Scientist: The target is a xylose isomerase-like TIM barrel domain-containing protein from Rhodobacterales, with this sequence: MNFTHNFSANTGYLWKELSFIDRLAIAKKYGFESLEFHDEPHYENLTELQSILSKLELPVNGMNVRMGETFGCAALSEYNEKYLNDINDAVEIATALNIPAIHVMSGITNAGDANETFISSLNYALENSTQIILIEPVCNEQLPGYFLKTIEQAAGILKTINHPRLKILFDCYHVYKESENLMDAFAKHVSNIGHIQISAAENRAEPHPGLLNYSKILPQMEALGYKGAFGCEYRPHTTTEDGLAWRDNFRRDTR

The starting design is a 63-residue minibinder: MTEEELERLIEELERAVAEFLAGRRSRESVQAMKAEVVGSILSSPSEELRRRFFRLQRVMKFH

Where do they meet?

Colleague: The binder's second and third helices lie against target loops, including Gly68 to Phe71, Ile108 to Asn110 and Glu141 to Gly145. All the structures and binding outcomes are computed, and none is measured.

Scientist: Take L42P. Leu42, in binder helix 2, rests against the target's Ile108, Thr109 and Asn110. What is the net effect on binding?

Colleague: A large predicted loss. The candidate cannot be placed on the target with confidence. Proline lacks the backbone NH that a helix needs, so it probably distorts helix 2 as well as removing leucine's packing.

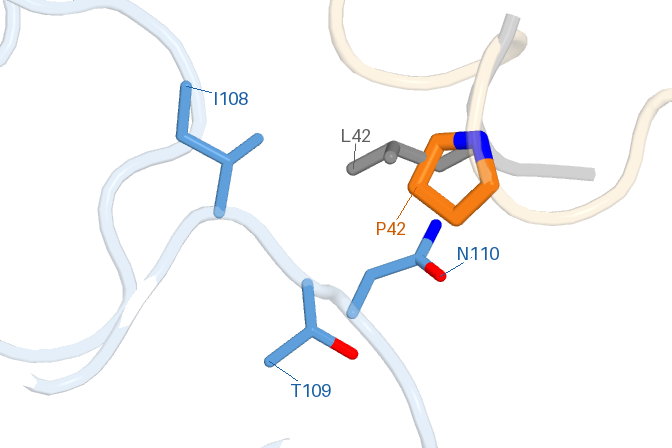
L42P laid onto the earlier design's pose, with the old side chain gray, the new one orange, and target Ile108, Thr109 and Asn110 blue. Only one of the repeated predictions is pictured each time, with dashes for its possible hydrogen bonds; the text counts only contacts that most of the models share.

Scientist: Arg58, in binder helix 3, hydrogen-bonds to the target's Gly68 backbone and touches Phe71. Does R58H compromise recognition?

Colleague: No, predicted recognition improves, making this the best design so far. Histidine keeps both contacts, packs against target Met67 and Glu69, and adds a hydrogen bond to the Glu69 backbone. A compact polar ring seems to fit this loop better than a long, flexible chain.

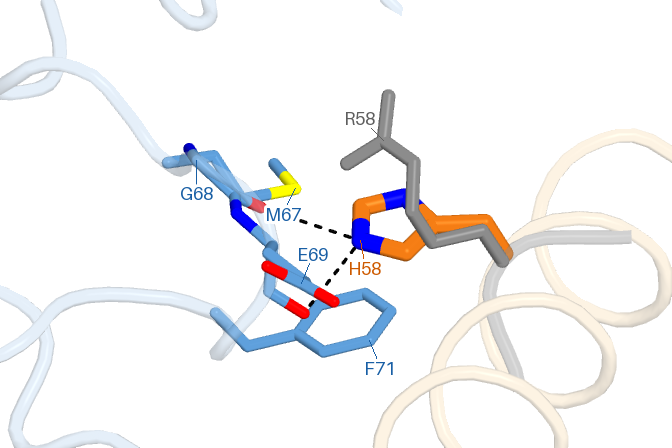
R58H beside target Met67, Gly68, Glu69 and Phe71.

Scientist: In that design, binder Lys61 lies against target Met67 and Phe71. Is K61V a help, a hindrance or neither?

Colleague: A predicted help, so the best design so far becomes R58H+K61V. Val61 still touches Phe71, and its backbone hydrogen-bonds to target Tyr13 and Arg235. Binder Phe62 also reaches Phe71, while binder Val38 leaves target Gly145. The shorter, uncharged side chain may let the helix end settle closer.

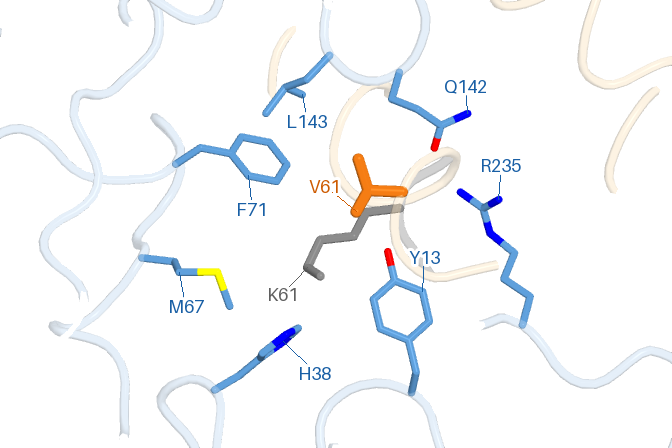
K61V among target residues including Tyr13, Met67, Phe71 and Arg235.

Scientist: Gln57, in binder helix 3, contacts target Phe71, Ile108 and Leu143 and hydrogen-bonds to the Pro144 backbone. What does Q57L do to binding overall?

Colleague: It brings a net loss in the predictions. Leucine keeps only the Phe71 contact. Binder Val61 picks up Leu143, but binder Ala35 loses Pro144. Despite its greasy surroundings, this position apparently needs glutamine's reach and hydrogen-bonding amide.

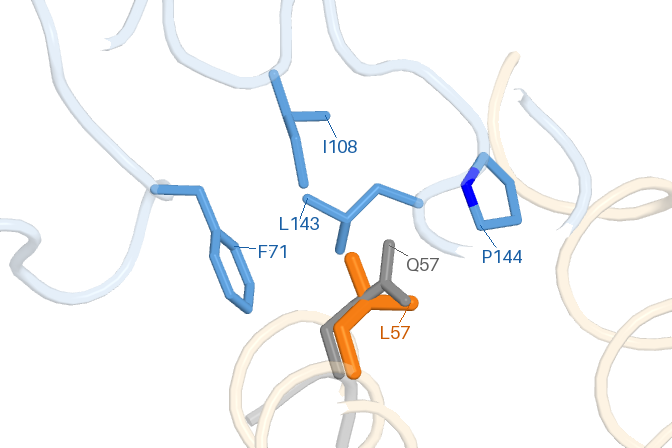
Q57L with target Phe71, Ile108, Leu143 and Pro144.

Scientist: Met60, in the same helix, only grazes target Arg235. Does M60I impair recognition?

Colleague: Yes, predicted recognition suffers badly. Ile60 has no consistent target contact. Binder Gln57 loses target Ile108 and Leu143, and binder Val61 loses its bond to target Tyr13, although the binder's Phe62 backbone gains one to target Lys16. Isoleucine branches close to the backbone and may shift the helix, disturbing its neighbours.

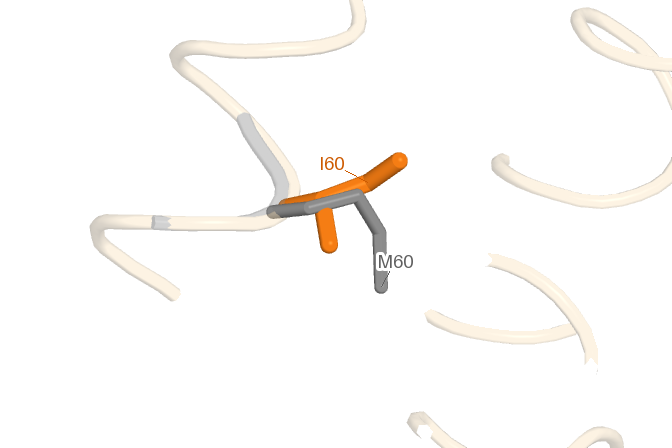
M60I, with no target residue near enough to draw.

Scientist: Ser43, in binder helix 2, just brushes target Asn110. What is your verdict on S43T?

Colleague: Neither help nor hindrance to predicted binding, and it is not carried forward. Threonine brushes Asn110 just as lightly, though binder Phe62 loses target Phe71. This peripheral position seems to have room for an extra methyl group.

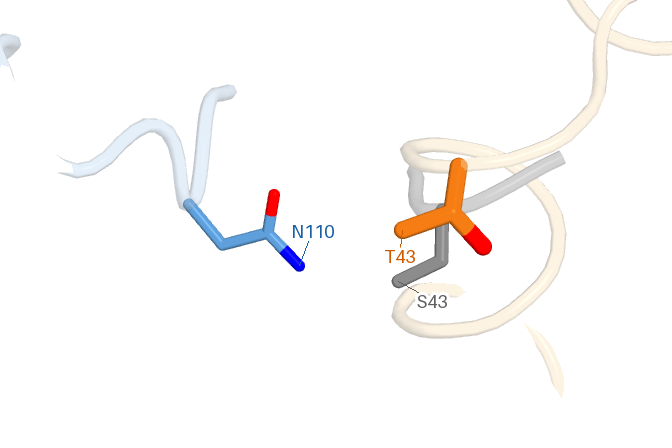
S43T next to target Asn110.

Scientist: Back to binder Gln57, which spans target Phe71, Ile108, Leu143 and the Pro144 backbone. What is the net effect of Q57V?

Colleague: A large loss in computed binding. Like leucine, valine touches only Phe71 and cannot make the side-chain hydrogen bond. It is also shorter and less suited to a helix, which may explain the steeper fall.

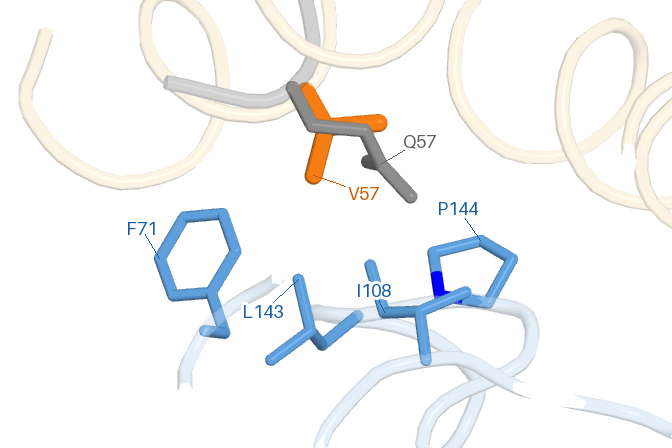
Q57V with target Phe71, Ile108, Leu143 and Pro144.

Scientist: Binder Leu42 sits on target Ile108, Thr109 and Asn110. Does L42H compromise recognition?

Colleague: Yes, severely, according to the predictions. Histidine touches the same residues, so the contacts alone don't explain it. Taken with proline, it suggests that this spot prefers a nonpolar side chain that favors a helix.

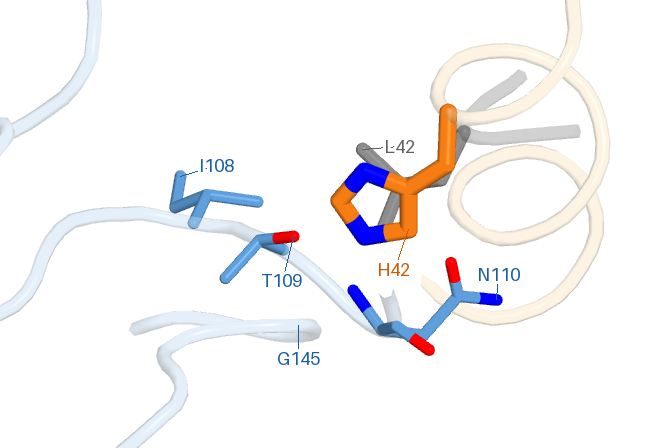
L42H beside target Ile108, Thr109, Asn110 and Gly145.

Scientist: Lys34, in binder helix 2, leans on target Pro144. Does K34W help, hinder or do neither?

Colleague: It is expected to hinder binding. Tryptophan still meets Pro144, but binder Glu28 comes near target Glu141, and binder Gln57 loses target Ile108. The bulky ring may nudge the binder into a position that brings negative charges together.

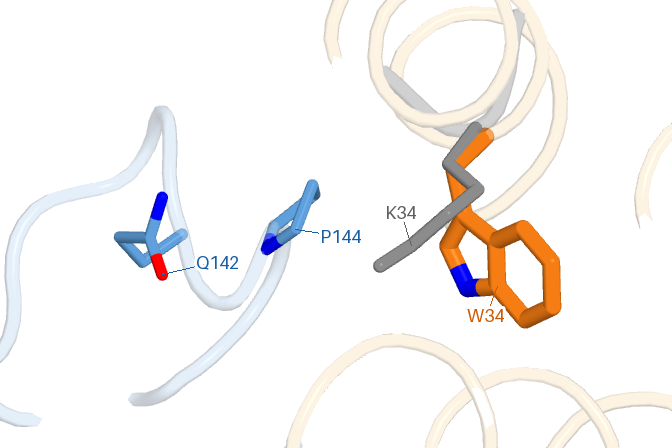
K34W near target Gln142 and Pro144.

Scientist: Binder Val61 touches target Phe71, with its backbone bonded to target Tyr13 and Arg235. How does binding change with V61T?

Colleague: No net effect is predicted, so valine stays. Threonine retains the Phe71 contact and the Tyr13 bond, but not the Arg235 bond. The two side chains have similar shapes, so compact size may matter more here than being fully nonpolar.

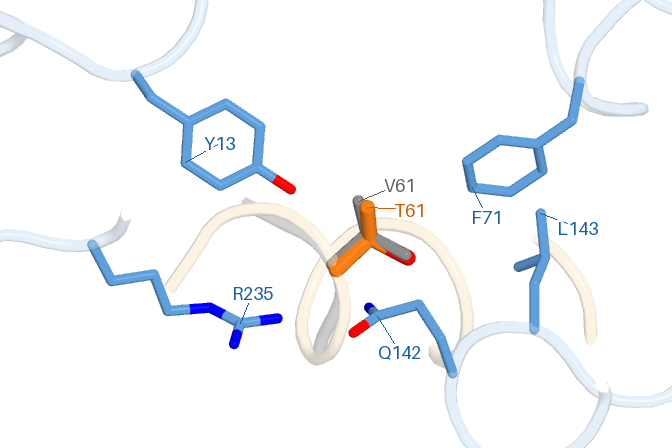
V61T among target residues including Tyr13, Phe71 and Arg235.

Scientist: Gln31, in binder helix 2, hydrogen-bonds to the backbone of target Glu141 and Gln142. Does recognition suffer with Q31M?

Colleague: Yes, modelled recognition falls sharply. Methionine lies against both residues without bonding to either, and binder Gln57 loses target Ile108. Filling the space seems a poor substitute for pairing with the loop's polar backbone.

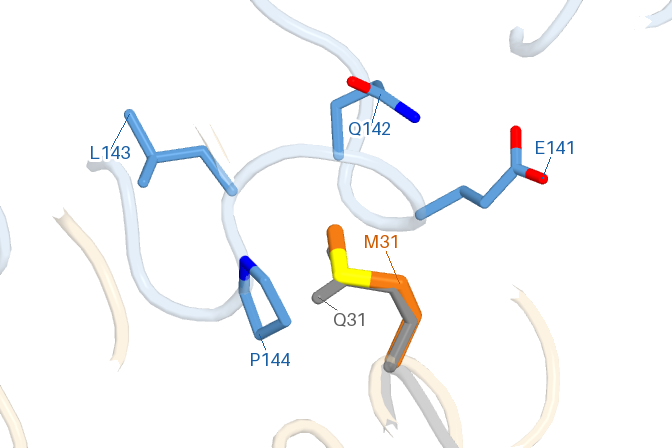
Q31M against target Glu141, Gln142, Leu143 and Pro144.

Scientist: Binder His58 now bonds to the target backbone at Gly68 and Glu69 and contacts Glu69 and Phe71. What is your verdict on the reversion H58R?

Colleague: A predicted hindrance. Arginine keeps Gly68 and Phe71 but lets go of Glu69, and a new bond from the binder's Phe62 backbone to target Lys16 does not compensate. Histidine's advantage, probably its hold on Glu69, therefore persists with Val61 present.

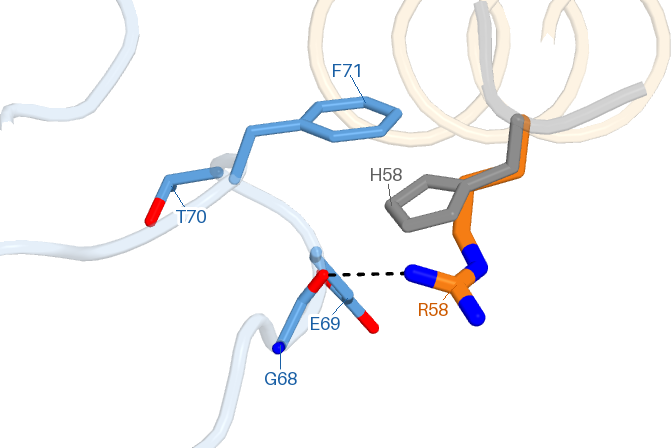
H58R beside target Gly68, Glu69, Thr70 and Phe71.

Scientist: Consider binder Gln31 again, with its bonds to the target's Glu141 and Gln142 backbone. What is the net result of Q31I?

Colleague: A loss in predicted binding. Isoleucine touches only Glu141 and forms neither bond, which again points to the missing amide. The contacts don't show why it fares less badly than methionine.

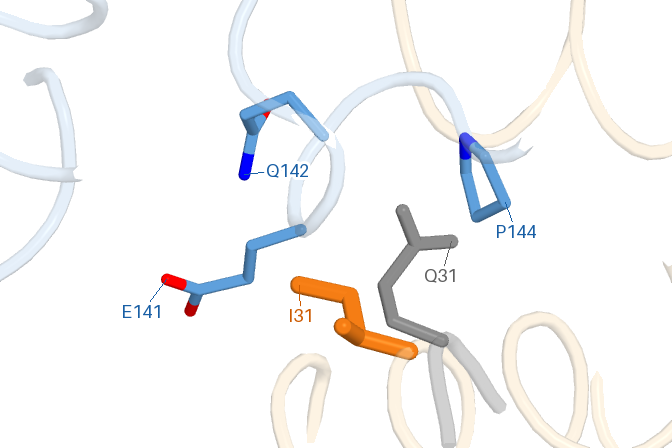
Q31I near target Glu141, Gln142 and Pro144.

Scientist: H58Y replaces the binder histidine that engages target Gly68, Glu69 and Phe71. Does this mutation compromise recognition?

Colleague: Yes, predicted recognition is weaker. Tyrosine contacts all of them and keeps the Gly68 backbone bond, but lacks the one to Glu69. Binder Phe62 also moves from target Phe71 to Tyr13 and His38. Arginine misses that same Glu69 bond, so histidine's size and geometry may be what allow it.

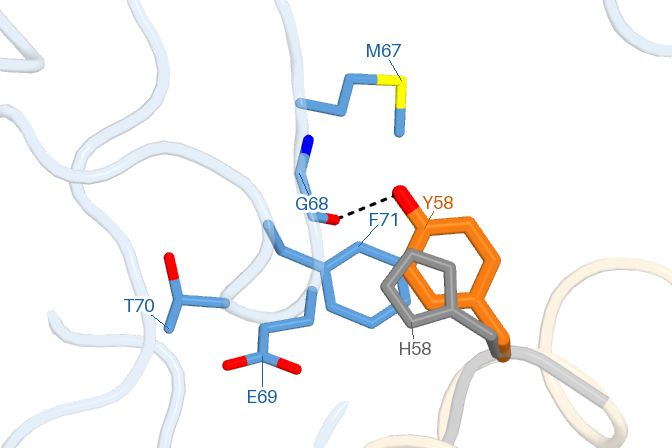
H58Y with target Met67, Gly68, Glu69, Thr70 and Phe71.

Scientist: Binder Lys34 rests on target Pro144. Is K34Y a help, a hindrance or neither?

Colleague: Neither, really, in the predictions, and lysine stays. Tyrosine keeps the Pro144 contact. Binder Val38 regains target Gly145, and the binder's Phe62 backbone bonds to target Lys16. Meanwhile binder Gln31 loses its bond to target Glu141, and binder Gln57 loses target Ile108 and its Pro144 bond. These changes may cancel, with tyrosine easier to accommodate than the larger tryptophan.

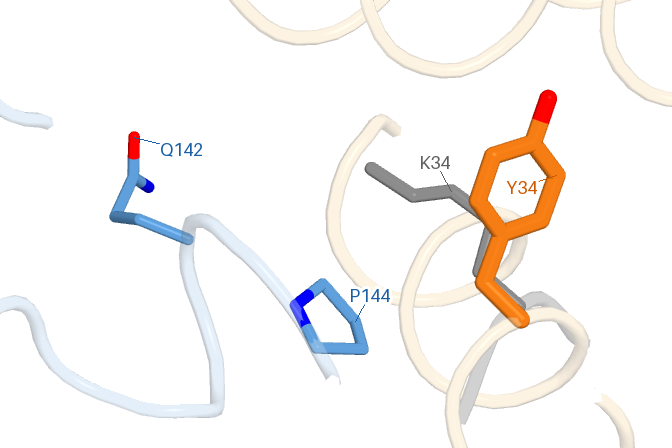
K34Y near target Gln142 and Pro144.

Scientist: Phe54, in binder helix 3, covers target Glu69, Thr70 and Ile108. What is the net effect of F54V?

Colleague: A predicted loss in binding. Valine touches target Thr70, Phe71 and Ile108 but not Glu69. Binder His58 also loses Glu69, and binder Ala35 leaves target Pro144. New hydrogen bonds, from binder Lys34 to the target's Gln142 backbone and from binder Ser43 to target Asn110, don't make up for it. The large ring probably helps seat His58 against its loop.

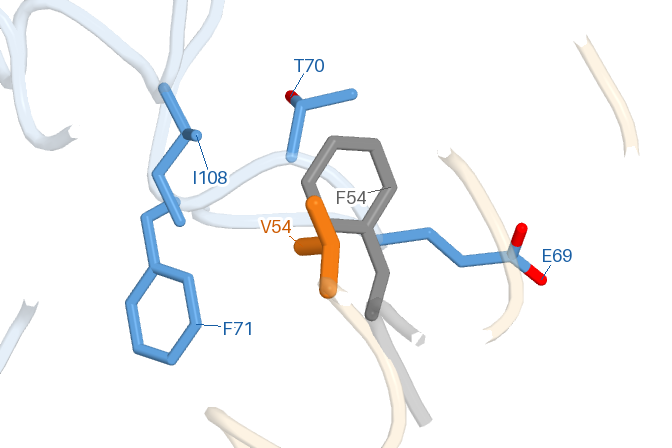
F54V beside target Glu69, Thr70, Phe71 and Ile108.

Scientist: Which candidate comes out best overall?

Colleague: R58H+K61V, whose predicted binding is far better than the starting design's. Its interface is modelled with confidence and includes a salt bridge between binder Arg51 and target Glu69. Its sequence is: MTEEELERLIEELERAVAEFLAGRRSRESVQAMKAEVVGSILSSPSEELRRRFFRLQHVMVFH

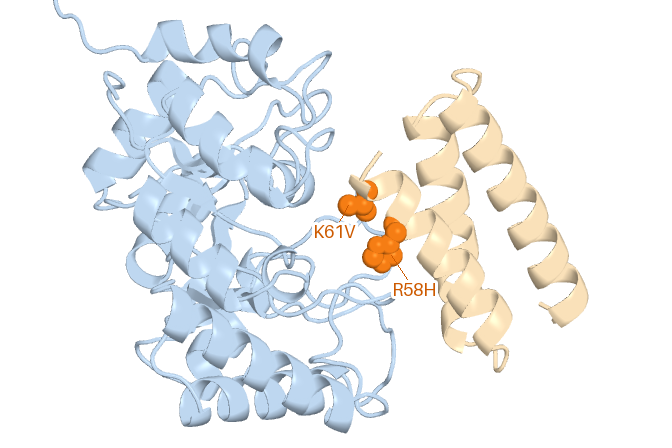
The whole final complex, with the target pale blue, the binder pale orange, and the side chains changed by R58H+K61V as orange spheres.

Scientist: So what does this target want from a binder?

Colleague: The predictions favor polar side chains that pair with the backbone of its loops. Binder Gln31 does this at target Glu141 and Gln142, binder Gln57 at target Pro144, and binder His58 at target Gly68 and Glu69.

Around those bonds, they favor nonpolar packing, with binder Leu42 on the target's Ile108 loop and binder Phe54 spanning target Glu69, Thr70 and Ile108. Binder position 61 suits a compact valine or threonine, which touches target Phe71 while its backbone reaches target Tyr13. Binder Met60 is worth keeping although it hardly meets the target. There is some freedom at binder position 43, which accepts threonine, and at 34, which accepts tyrosine.

On the binder, the predictions argue against nonpolar replacements for Gln31 or Gln57, proline or histidine at 42, arginine or tyrosine at 58, tryptophan at 34, valine at 54 and isoleucine at 60.